User: What chemical problem does this site on a DUF4240 domain-containing protein from Bacillaceae pose for an antibody Fv?
The target is: MTEKQMKQFEEALAKKLYKLDTEKHARSIGEAAYVDEETFFSPDFFLYARCLAVAKGKDFYEHVVKHPEAMPKDDEFEELLTLAAEAFEEKTKDEWDYVPSKDYETFSNERGWR
The starting VH and VL are: VH: QVQLQQSRAELARPGASVKMSCKASGYNVIRAGIQWVKQRPGQALEWIGYIDLIFGYAKNNQKFKDKATLTADKSSSTAYMQLSSLTSDDSAVYYCAREYGRKSYWGQGTTLTVSS VL: DIVLTQSPAILSVTPGDSVSLSCRASQSVNFRLHWYQQRSHESPRLLITYASNLGSGIPSRFSGNGSGTDFTLNINSVETEDFGMYFCQQFYIGEYTFGGGTKLEIK

Here is the predicted structure of the unmutated complex.
């Protein structure tokens, strides 16, 4: 993969993760699901559950976007977040410093958390 | 080159409050959710809580619910921890940390001494 | 809370020995367990992610295995730089917690 392709991968990933960053999706991830503001909810676990939904492929992802109850339960795939960075560092021996145009951290999608 | 720079050592009296800082710099700064960790001399690490730098979402270990208050300032990429009602048991090194992939980033620690 | 119990509390060895450190969780944390090393007067250093993945820049003499409730950190042929404290941390559900630590010291 070229450096341009690595950045394109990261951009696409960020947009897909942003789209899944909603309260409805967060309520459907199993034991760690969002309940209310007083119950502990791990923003990082939810991010990694969203990564798994993306990693399961286009058809699964598109289905889950429309059907939050189909989110993966009690599982995650953090490694998806680091794929571009690891590939870049292996190829160039320099540190990855690219920042995608979409913020995908949990709660970044304000409309999804009303 | 993500770096977490913590504030200077603190000396405080029992019953006082202190506020320490953890400034994130380098790439990916806006995604830096920060964990706070306590370590008394020769003791284990204790997880105090978590705060994200974007929205200030914070959750504390139940043990620290009334002891530690976590806040964040997105514009300066800085997390803060305020410790209240200090006792000698609060004398420790306090770390901030962030894990991303197979890397971790730890501040240098802030030493708090509470003297009677 | 999920309690992590590390054993032994102290492990005395000579350089060149191979050792295993135990971390047991009070309930399943799947693979969501990290191992940290802390040398004297230093901040903790990530060794192993997700129970078995070697951290960036960590020597291959370190390895981890286990899932659910029983986890092991292995150090093949201990070097003098390896002496210090080792902590496990779970990050699965609920409040994140650390184990009590194992001190690896020279015999």
């Amino acid at each position: 993969m070229t450096e341009k392709q690595m950045k394109q991968f990261e951009e696409a990933l960020a947009k897909k993760l942003y789209k899944l960053d909603t309260e409805k999706h967060a309520r459907s991830i199993g034991e760690a699901a969002y309940v209310d503001e007083e119950t502990f909810f791990s923003p990082d676990f939810f991010l990694y559950a969203r990564c798994l939904a993306v990693a399961k492929g286009k058809d699964f992802y598109e289905h889950v976007v429309k059907h939050p109850e189909a989110m993966p339960k009690d599982d995650e795939f953090e490694e998806l977040l680091t794929l571009a960075a690891e590939a870049f560092e292996e190829k160039t021996k320099d540190e990855w410093d690219y920042v995608p145009s979409k913020d995908y951290e949990t709660f970044s999608n304000e409309r999804g958390w009303r | 080159q993500v770096q977490l720079q913590q504030s200077r050592a603190e000396l405080a009296r029992p019953g006082a409050s202190v506020k320490m800082s953890c400034k994130a710099s380098g790439y990916n700064v806006i995604r830096a959710g920060i964990q706070w960790v306590k370590q008394r001399p020769g003791q284990a690490l204790e997880w105090i809580g978590y705060i994200d730098l974007i929205f200030g979402y914070a959750k504390n270990n139940q043990k620290f619910k009334d002891k530690a208050t976590l806040t964040a300032d997105k514009s300066s990429s800085t997390a803060y921890m305020q410790l209240s009602s200090l006792t000698s048991d609060d004398s420790a090194v306090y770390y901030c940390a962030r894990e991303y992939g197979r890397k971790s980033y730890w501040g240098q620690g802030t030493t708090l001494t509470v003297s009677s | 809370d999920i309690v992590l119990t590390q054993s032994p509390a102290i492990l005395s060895v000579t350089p060149g020995d191979s050792v295993s450190l135990s971390c047991r969780a009070s309930q399943s944390v799947n693979f969501r367990l990290h191992w940290y090393q802390q040398r004297s007067h230093e901040s903790p250093r990530l060794l192993i992610t997700y129970a078995s993945n070697l951290g960036s820049g960590i020597p291959s003499r370190f390895s981890g295995n286990g899932s659910g409730t029983d986890f092991t950190l292995n150090i093949n042929s201990v070097e003098t730089e390896d002496f210090g404290m080792y902590f496990c941390q779970q990050f699965y559900i609920g409040e994140y917690t650390f184990g009590g630590g194992t001190k690896l010291e020279i015999k």

Advisor: Its loops and helices mix acidic side chains with aromatic ones, so a binder has to cover hydrophobic surface while accommodating carboxylates that are costly to strip of water. All structures and binding outcomes here are computed, not measured. Numbering is sequential along each chain, and residues without a VH or VL label belong to the target.

User: True or false: with VH R31->M, the binder no longer binds as well as the starting baseline.

Advisor: True, it is predicted to bind far less well. This CDR-H1 arginine hydrogen-bonds to Y104 and rests against Y104 and E105 in a target loop. Methionine offers length without charge or hydrogen-bond donors, and no reliable pose emerges.

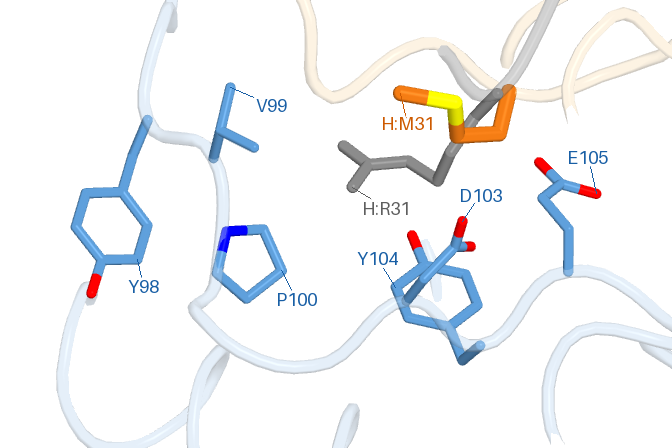
VH R31->M laid onto the earlier pose near Y104 and E105, with the old side chain gray, the new one orange and target residues blue. Here and below, any dashes link polar atoms that lie close in one sampled model; the description keeps to bonds found in a majority of the models.

User: Quick sanity check on VH R31->N: gain, loss, or wash?

Advisor: A large predicted loss, again without a dependable pose. Asparagine can donate hydrogen bonds but is short and neutral. Both results suggest that this acidic loop favors arginine's combination of reach and charge.

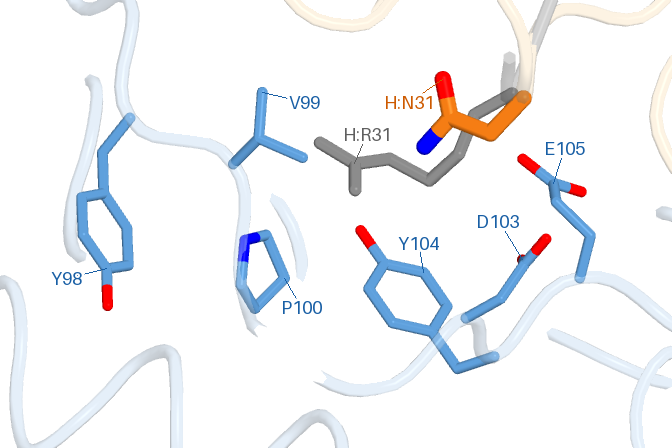
VH R31->N laid onto the earlier pose near Y104 and E105.

User: Would VH Y57->G/VL Y50->H bind less well than the baseline?

Advisor: Yes, far less well in the model. VH Y57 in CDR-H2 hydrogen-bonds to the F41 backbone and covers P43 and F107, while VL Y50 in CDR-L2 hydrogen-bonds to E76 and E78. Glycine removes one ring and histidine shortens the other. The pose becomes uncertain, and neither substitution can be singled out.

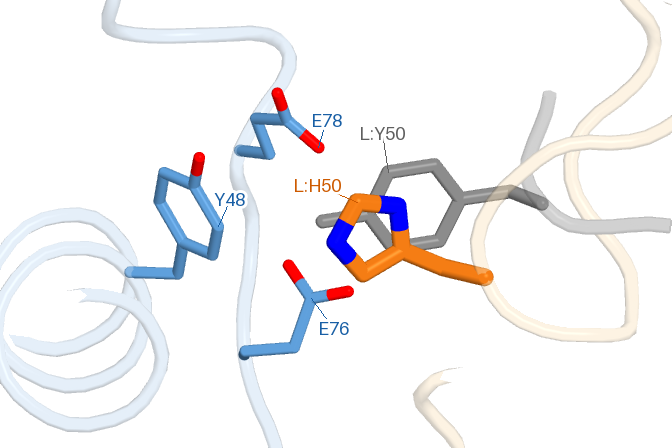
VL Y50->H near Y48, E76 and E78.

User: True or false: VH Y50->G/VH Y100->N weakens binding.

Advisor: True, predicted binding falls sharply. VH Y50 in CDR-H2 lies against P43, and VH Y100 in CDR-H3 hydrogen-bonds to the backbone of helical L81. No convincing pose remains, plausibly because two large rings disappear together.

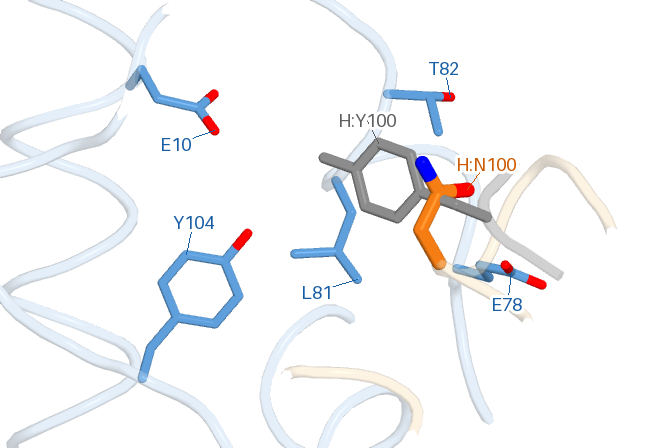
VH Y100->N laid onto the earlier pose near E78, L81 and T82.

User: Gain, loss, or wash for VL R32->K?

Advisor: A large predicted loss. This CDR-L1 arginine forms a salt bridge with E76. Lysine keeps the charge yet yields no reliable pose, so arginine's broad, flat end may matter more than charge alone.

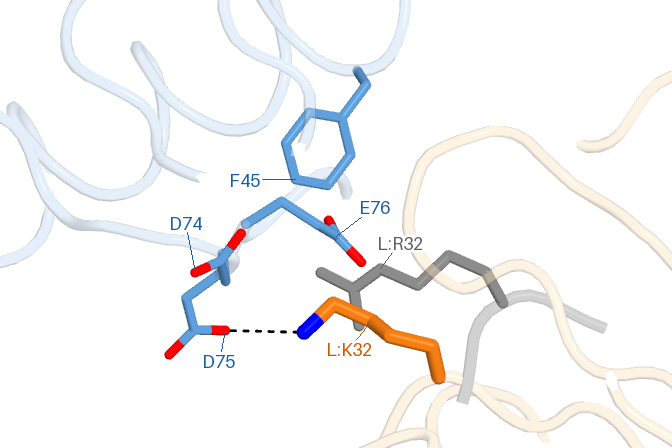
VL R32->K near F45, D74, D75 and E76.

User: Would VH A32->L/VL F31->Y bind less well?

Advisor: No, it is predicted to bind better and becomes the baseline. Neither original residue touches the target steadily. The new CDR-L1 tyrosine hydrogen-bonds to D75, while the CDR-H1 leucine only grazes E105. Elsewhere, VH Y27 leaves W96, and the hydrogen bonds from VH R31 to Y104 and VH K59 to the E37 backbone lapse. The added hydroxyl is an appealing explanation, but the substitutions share the credit.

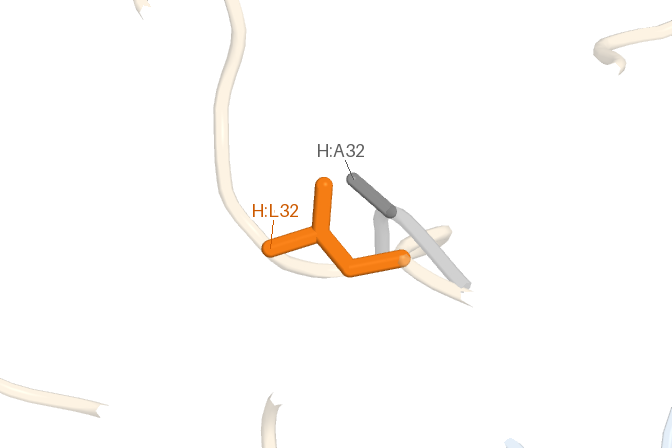
VH A32->L, with no target residue close enough to be drawn.

User: True or false: with VH Y100->G, the candidate falls short of this new baseline.

Advisor: True, by a wide predicted margin, with no trustworthy pose. The tyrosine now only brushes E78 and L81, so its contacts do not explain the drop. Its bulk may support CDR-H3, which glycine would leave more flexible.

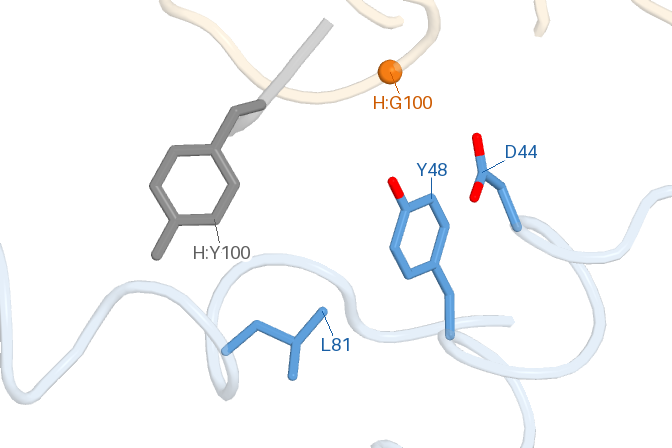
VH Y100->G laid onto the earlier pose near D44, Y48 and L81.

User: Quick check on VH Y57->W/VH K103->S: gain, loss, or wash?

Advisor: A large computed loss, and the pose is unresolved. Tryptophan is bulkier and lacks the hydroxyl that VH Y57 can offer the F41 backbone. Serine removes the CDR-H3 lysine's salt bridge with E89. Either could be responsible.

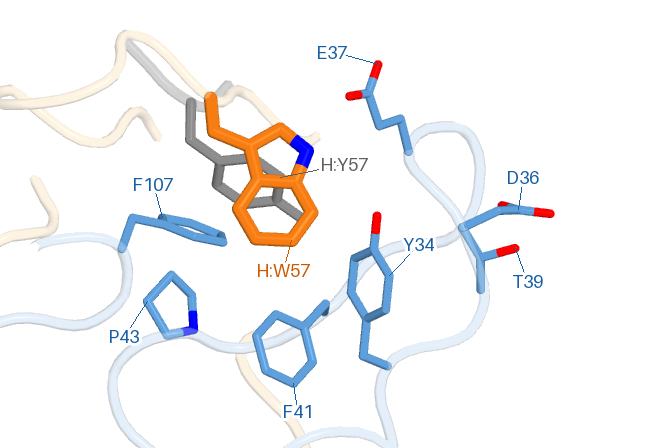
VH Y57->W laid onto the earlier pose near F41, P43 and F107.

User: Would VH F55->I/VL Y92->L bind less well?

Advisor: Yes, it is expected to bind less well. In CDR-H2, phenylalanine contacts F107 and S108, whereas isoleucine keeps only F107. In CDR-L3, tyrosine hydrogen-bonds to E31, whereas leucine just skims the target's A32. VH R31 also loses a salt bridge with E105. This pair alone cannot show which substitution costs more.

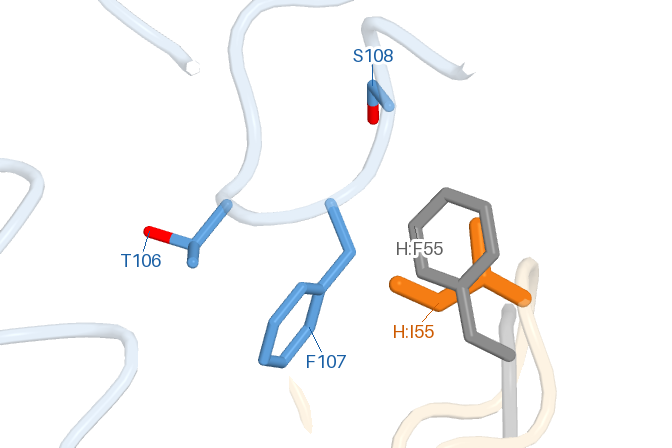
VH F55->I near T106, F107 and S108.

User: True or false: with VL R32->F, the binder no longer matches the baseline.

Advisor: False; predicted binding improves, and this becomes the baseline. Arginine lies against F45 and E76, forming a salt bridge with the latter. Phenylalanine gives up that bridge but spreads across F45, D74, D75 and E76, suggesting that a flat face suits this patch despite its acidity.

Elsewhere, VH W47 meets F40 and VH K59 regains the E37 backbone. VL Y50 loses its hydrogen bond to E76, and VL Y92 trades its bond to E31 for packing.

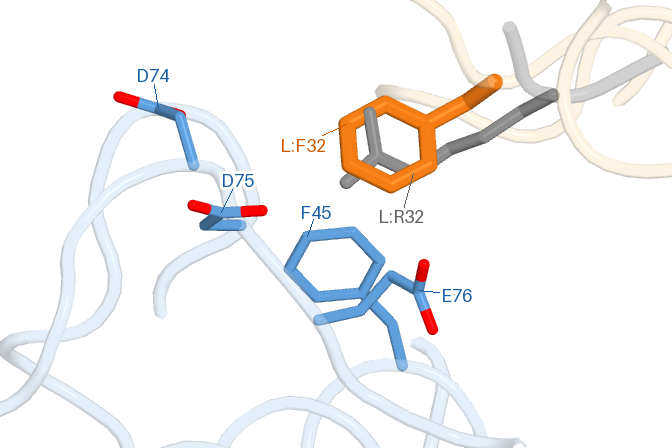
VL R32->F near F45, D74, D75 and E76.

User: And VL Y92->L alone: gain, loss, or wash?

Advisor: A predicted loss. The tyrosine now rests against E31 and D74 and hydrogen-bonds to D74. Leucine touches E31 and A32 but leaves D74, while VL N30 and VL Y31 lose their bonds to the D74 backbone and D75. A new salt bridge from VH R102 to E76 does not compensate. The tyrosine probably helps hold this acidic loop against VL.

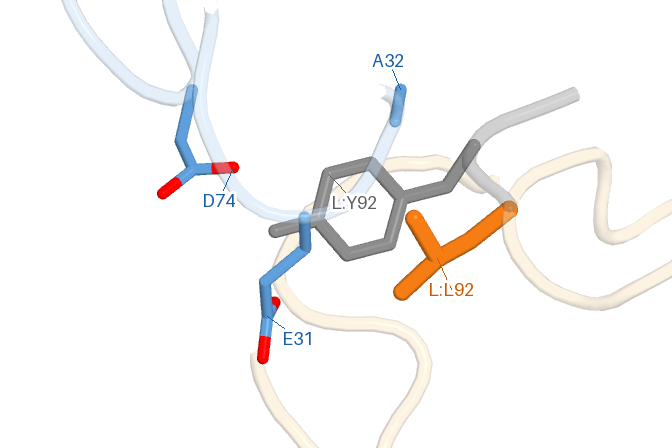
VL Y92->L near the target's E31, A32 and D74.

User: Would VH Y50->N/VL Y92->N bind less well?

Advisor: Yes, much less well by prediction, with no settled pose. Asparagine is polar but probably too small to replace either the ring against P43 or the one spanning E31 and D74. Their separate costs are unknown.

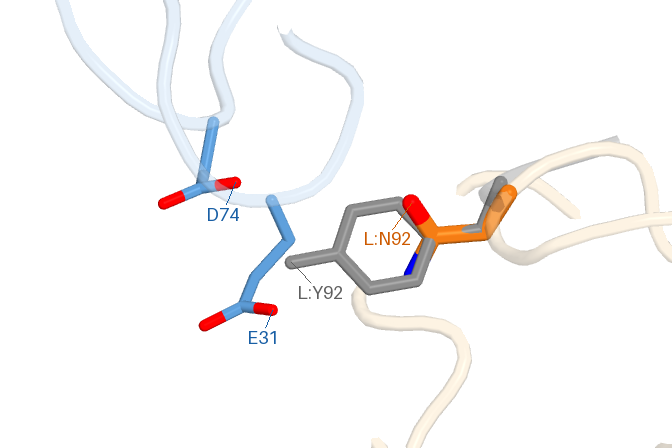
VL Y92->N laid onto the earlier pose near E31 and D74.

User: True or false: VH Y57->T/VL Y31->N binds less well than the baseline.

Advisor: True, the modelled drop is large. Threonine barely reaches F41, giving up the backbone hydrogen bond and the packing against P43 and F107. Asparagine makes no steady contact where tyrosine bonds to D75 and the E76 backbone. VH K59 also releases E37. Both replacements can hydrogen-bond, so lost reach and surface seem the likely problem.

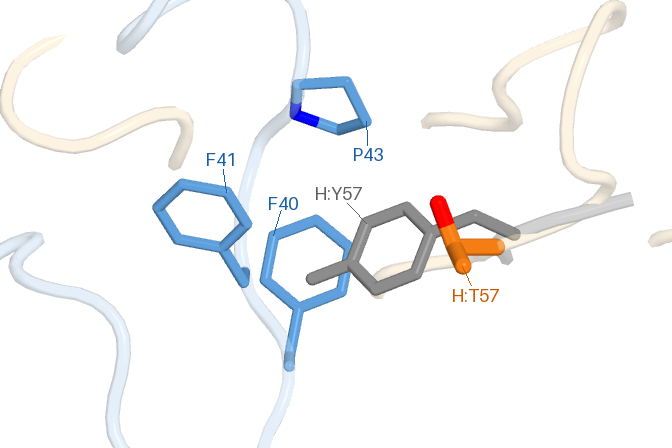
VH Y57->T near F40, F41 and P43, with the old binder laid onto the new pose.

User: Sanity check on VH Y50->F: gain, loss, or wash?

Advisor: A large predicted loss. Both rings lie against P43, and elsewhere VL Y92 merely loses contact with E31 while VL Y96 adds packing on S42. These shifts do not explain so large a drop. The hydroxyl appears to matter, although it has no steady hydrogen bond to the target.

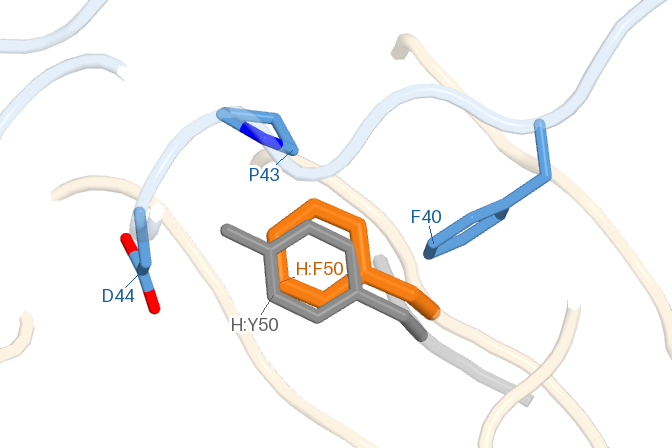
VH Y50->F near F40, P43 and D44.

User: Would VH F55->I alone bind less well?

Advisor: No, it is predicted to bind better and is carried forward. Phenylalanine packs against F107 and S108, while isoleucine only lightly touches those two and T106. VH Y57 gains F40 and VL Y92 gains F45, although VL Y50 and VL I93 lose packing on E78 and A32, and VH D52 comes near the like-charged E105. A smaller side chain may let the neighbors settle better. The earlier paired loss thus points toward VL Y92->L, though the baseline differs.

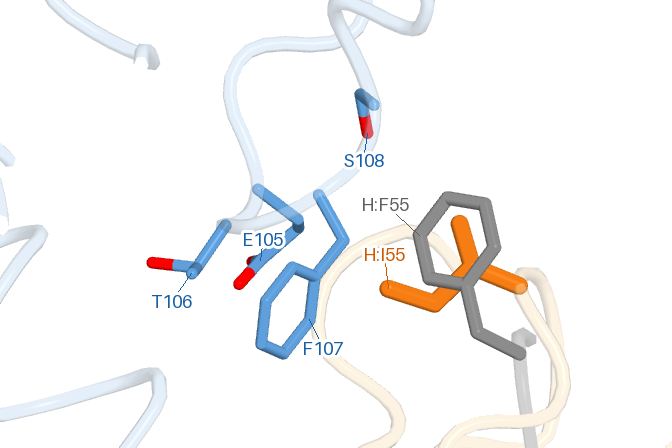
VH F55->I near E105, T106, F107 and S108.

User: True or false: with VL F32->K, the binder no longer binds as well as the baseline.

Advisor: True, it is predicted to be far weaker. Lysine touches F45 and forms a salt bridge with E76 but abandons D74 and D75. VL Y31 loses its hold on E76 and VL Y92 leaves F45, despite restored hydrogen bonds from VL Y50 to E76 and VL Y92 to E31. With phenylalanine ahead of arginine and lysine behind both, shape appears to outweigh charge here.

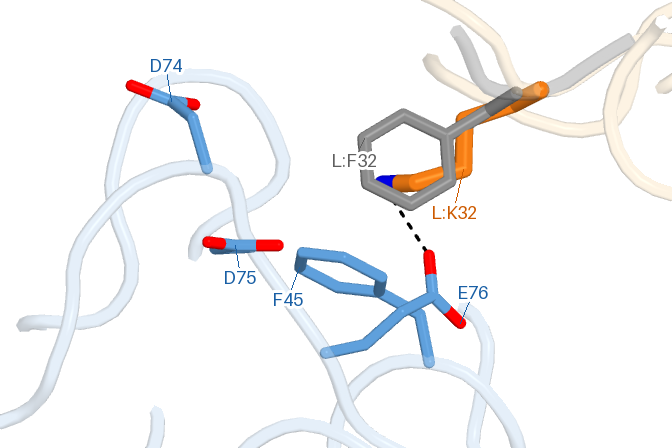
VL F32->K near F45, D74, D75 and E76.

User: Which design comes out best overall?

Advisor: The one carrying VH A32->L/VH F55->I/VL F31->Y/VL R32->F. It is predicted to bind far better than the start, with a confidently modelled interface.
Its sequences are: VH: QVQLQQSRAELARPGASVKMSCKASGYNVIRLGIQWVKQRPGQALEWIGYIDLIIGYAKNNQKFKDKATLTADKSSSTAYMQLSSLTSDDSAVYYCAREYGRKSYWGQGTTLTVSS VL: DIVLTQSPAILSVTPGDSVSLSCRASQSVNYFLHWYQQRSHESPRLLITYASNLGSGIPSRFSGNGSGTDFTLNINSVETEDFGMYFCQQFYIGEYTFGGGTKLEIK

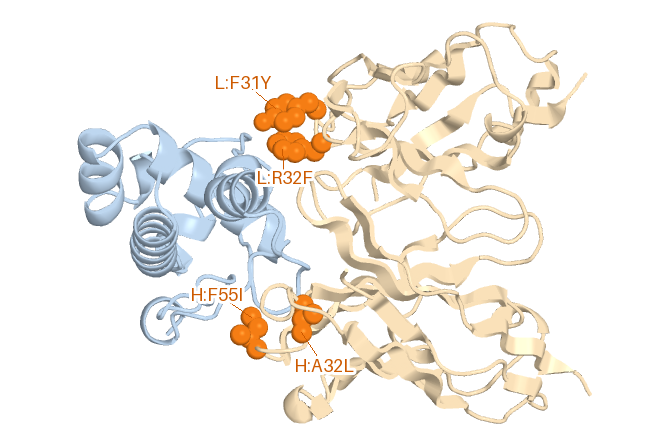
The whole final complex, with the target pale blue, the binder pale orange and side chains that differ from the start as orange spheres.

User: What does this target want from a binder?

Advisor: The predictions favor aromatic coverage with well-placed polar groups. Around F40, P43 and F107, they favor tyrosines at VH 50 and VH 57, the latter bonding to the F41 backbone, with support from VH W47, VH K59 and VL Y96. At neighboring VH 55, isoleucine is preferred to phenylalanine.

Along the acidic stretch from D74 to E78, they favor phenylalanine at VL 32, which also covers F45, surrounded by hydrogen-bonding tyrosines at VL 31, VL 50 and VL 92. The evidence for VL 31, VL 50 and VH 57 comes only from paired substitutions.

Positive charge suits VH 31, where arginine ends up bridging D44 and E105 and hydrogen-bonding to Y48, while VH R98 also pairs with D44. The predictions argue against methionine or asparagine at VH 31, glycine at VH 100, leucine at VL 92, removing the VH Y50 hydroxyl, and placing lysine at VL 32 simply because the nearby surface is acidic.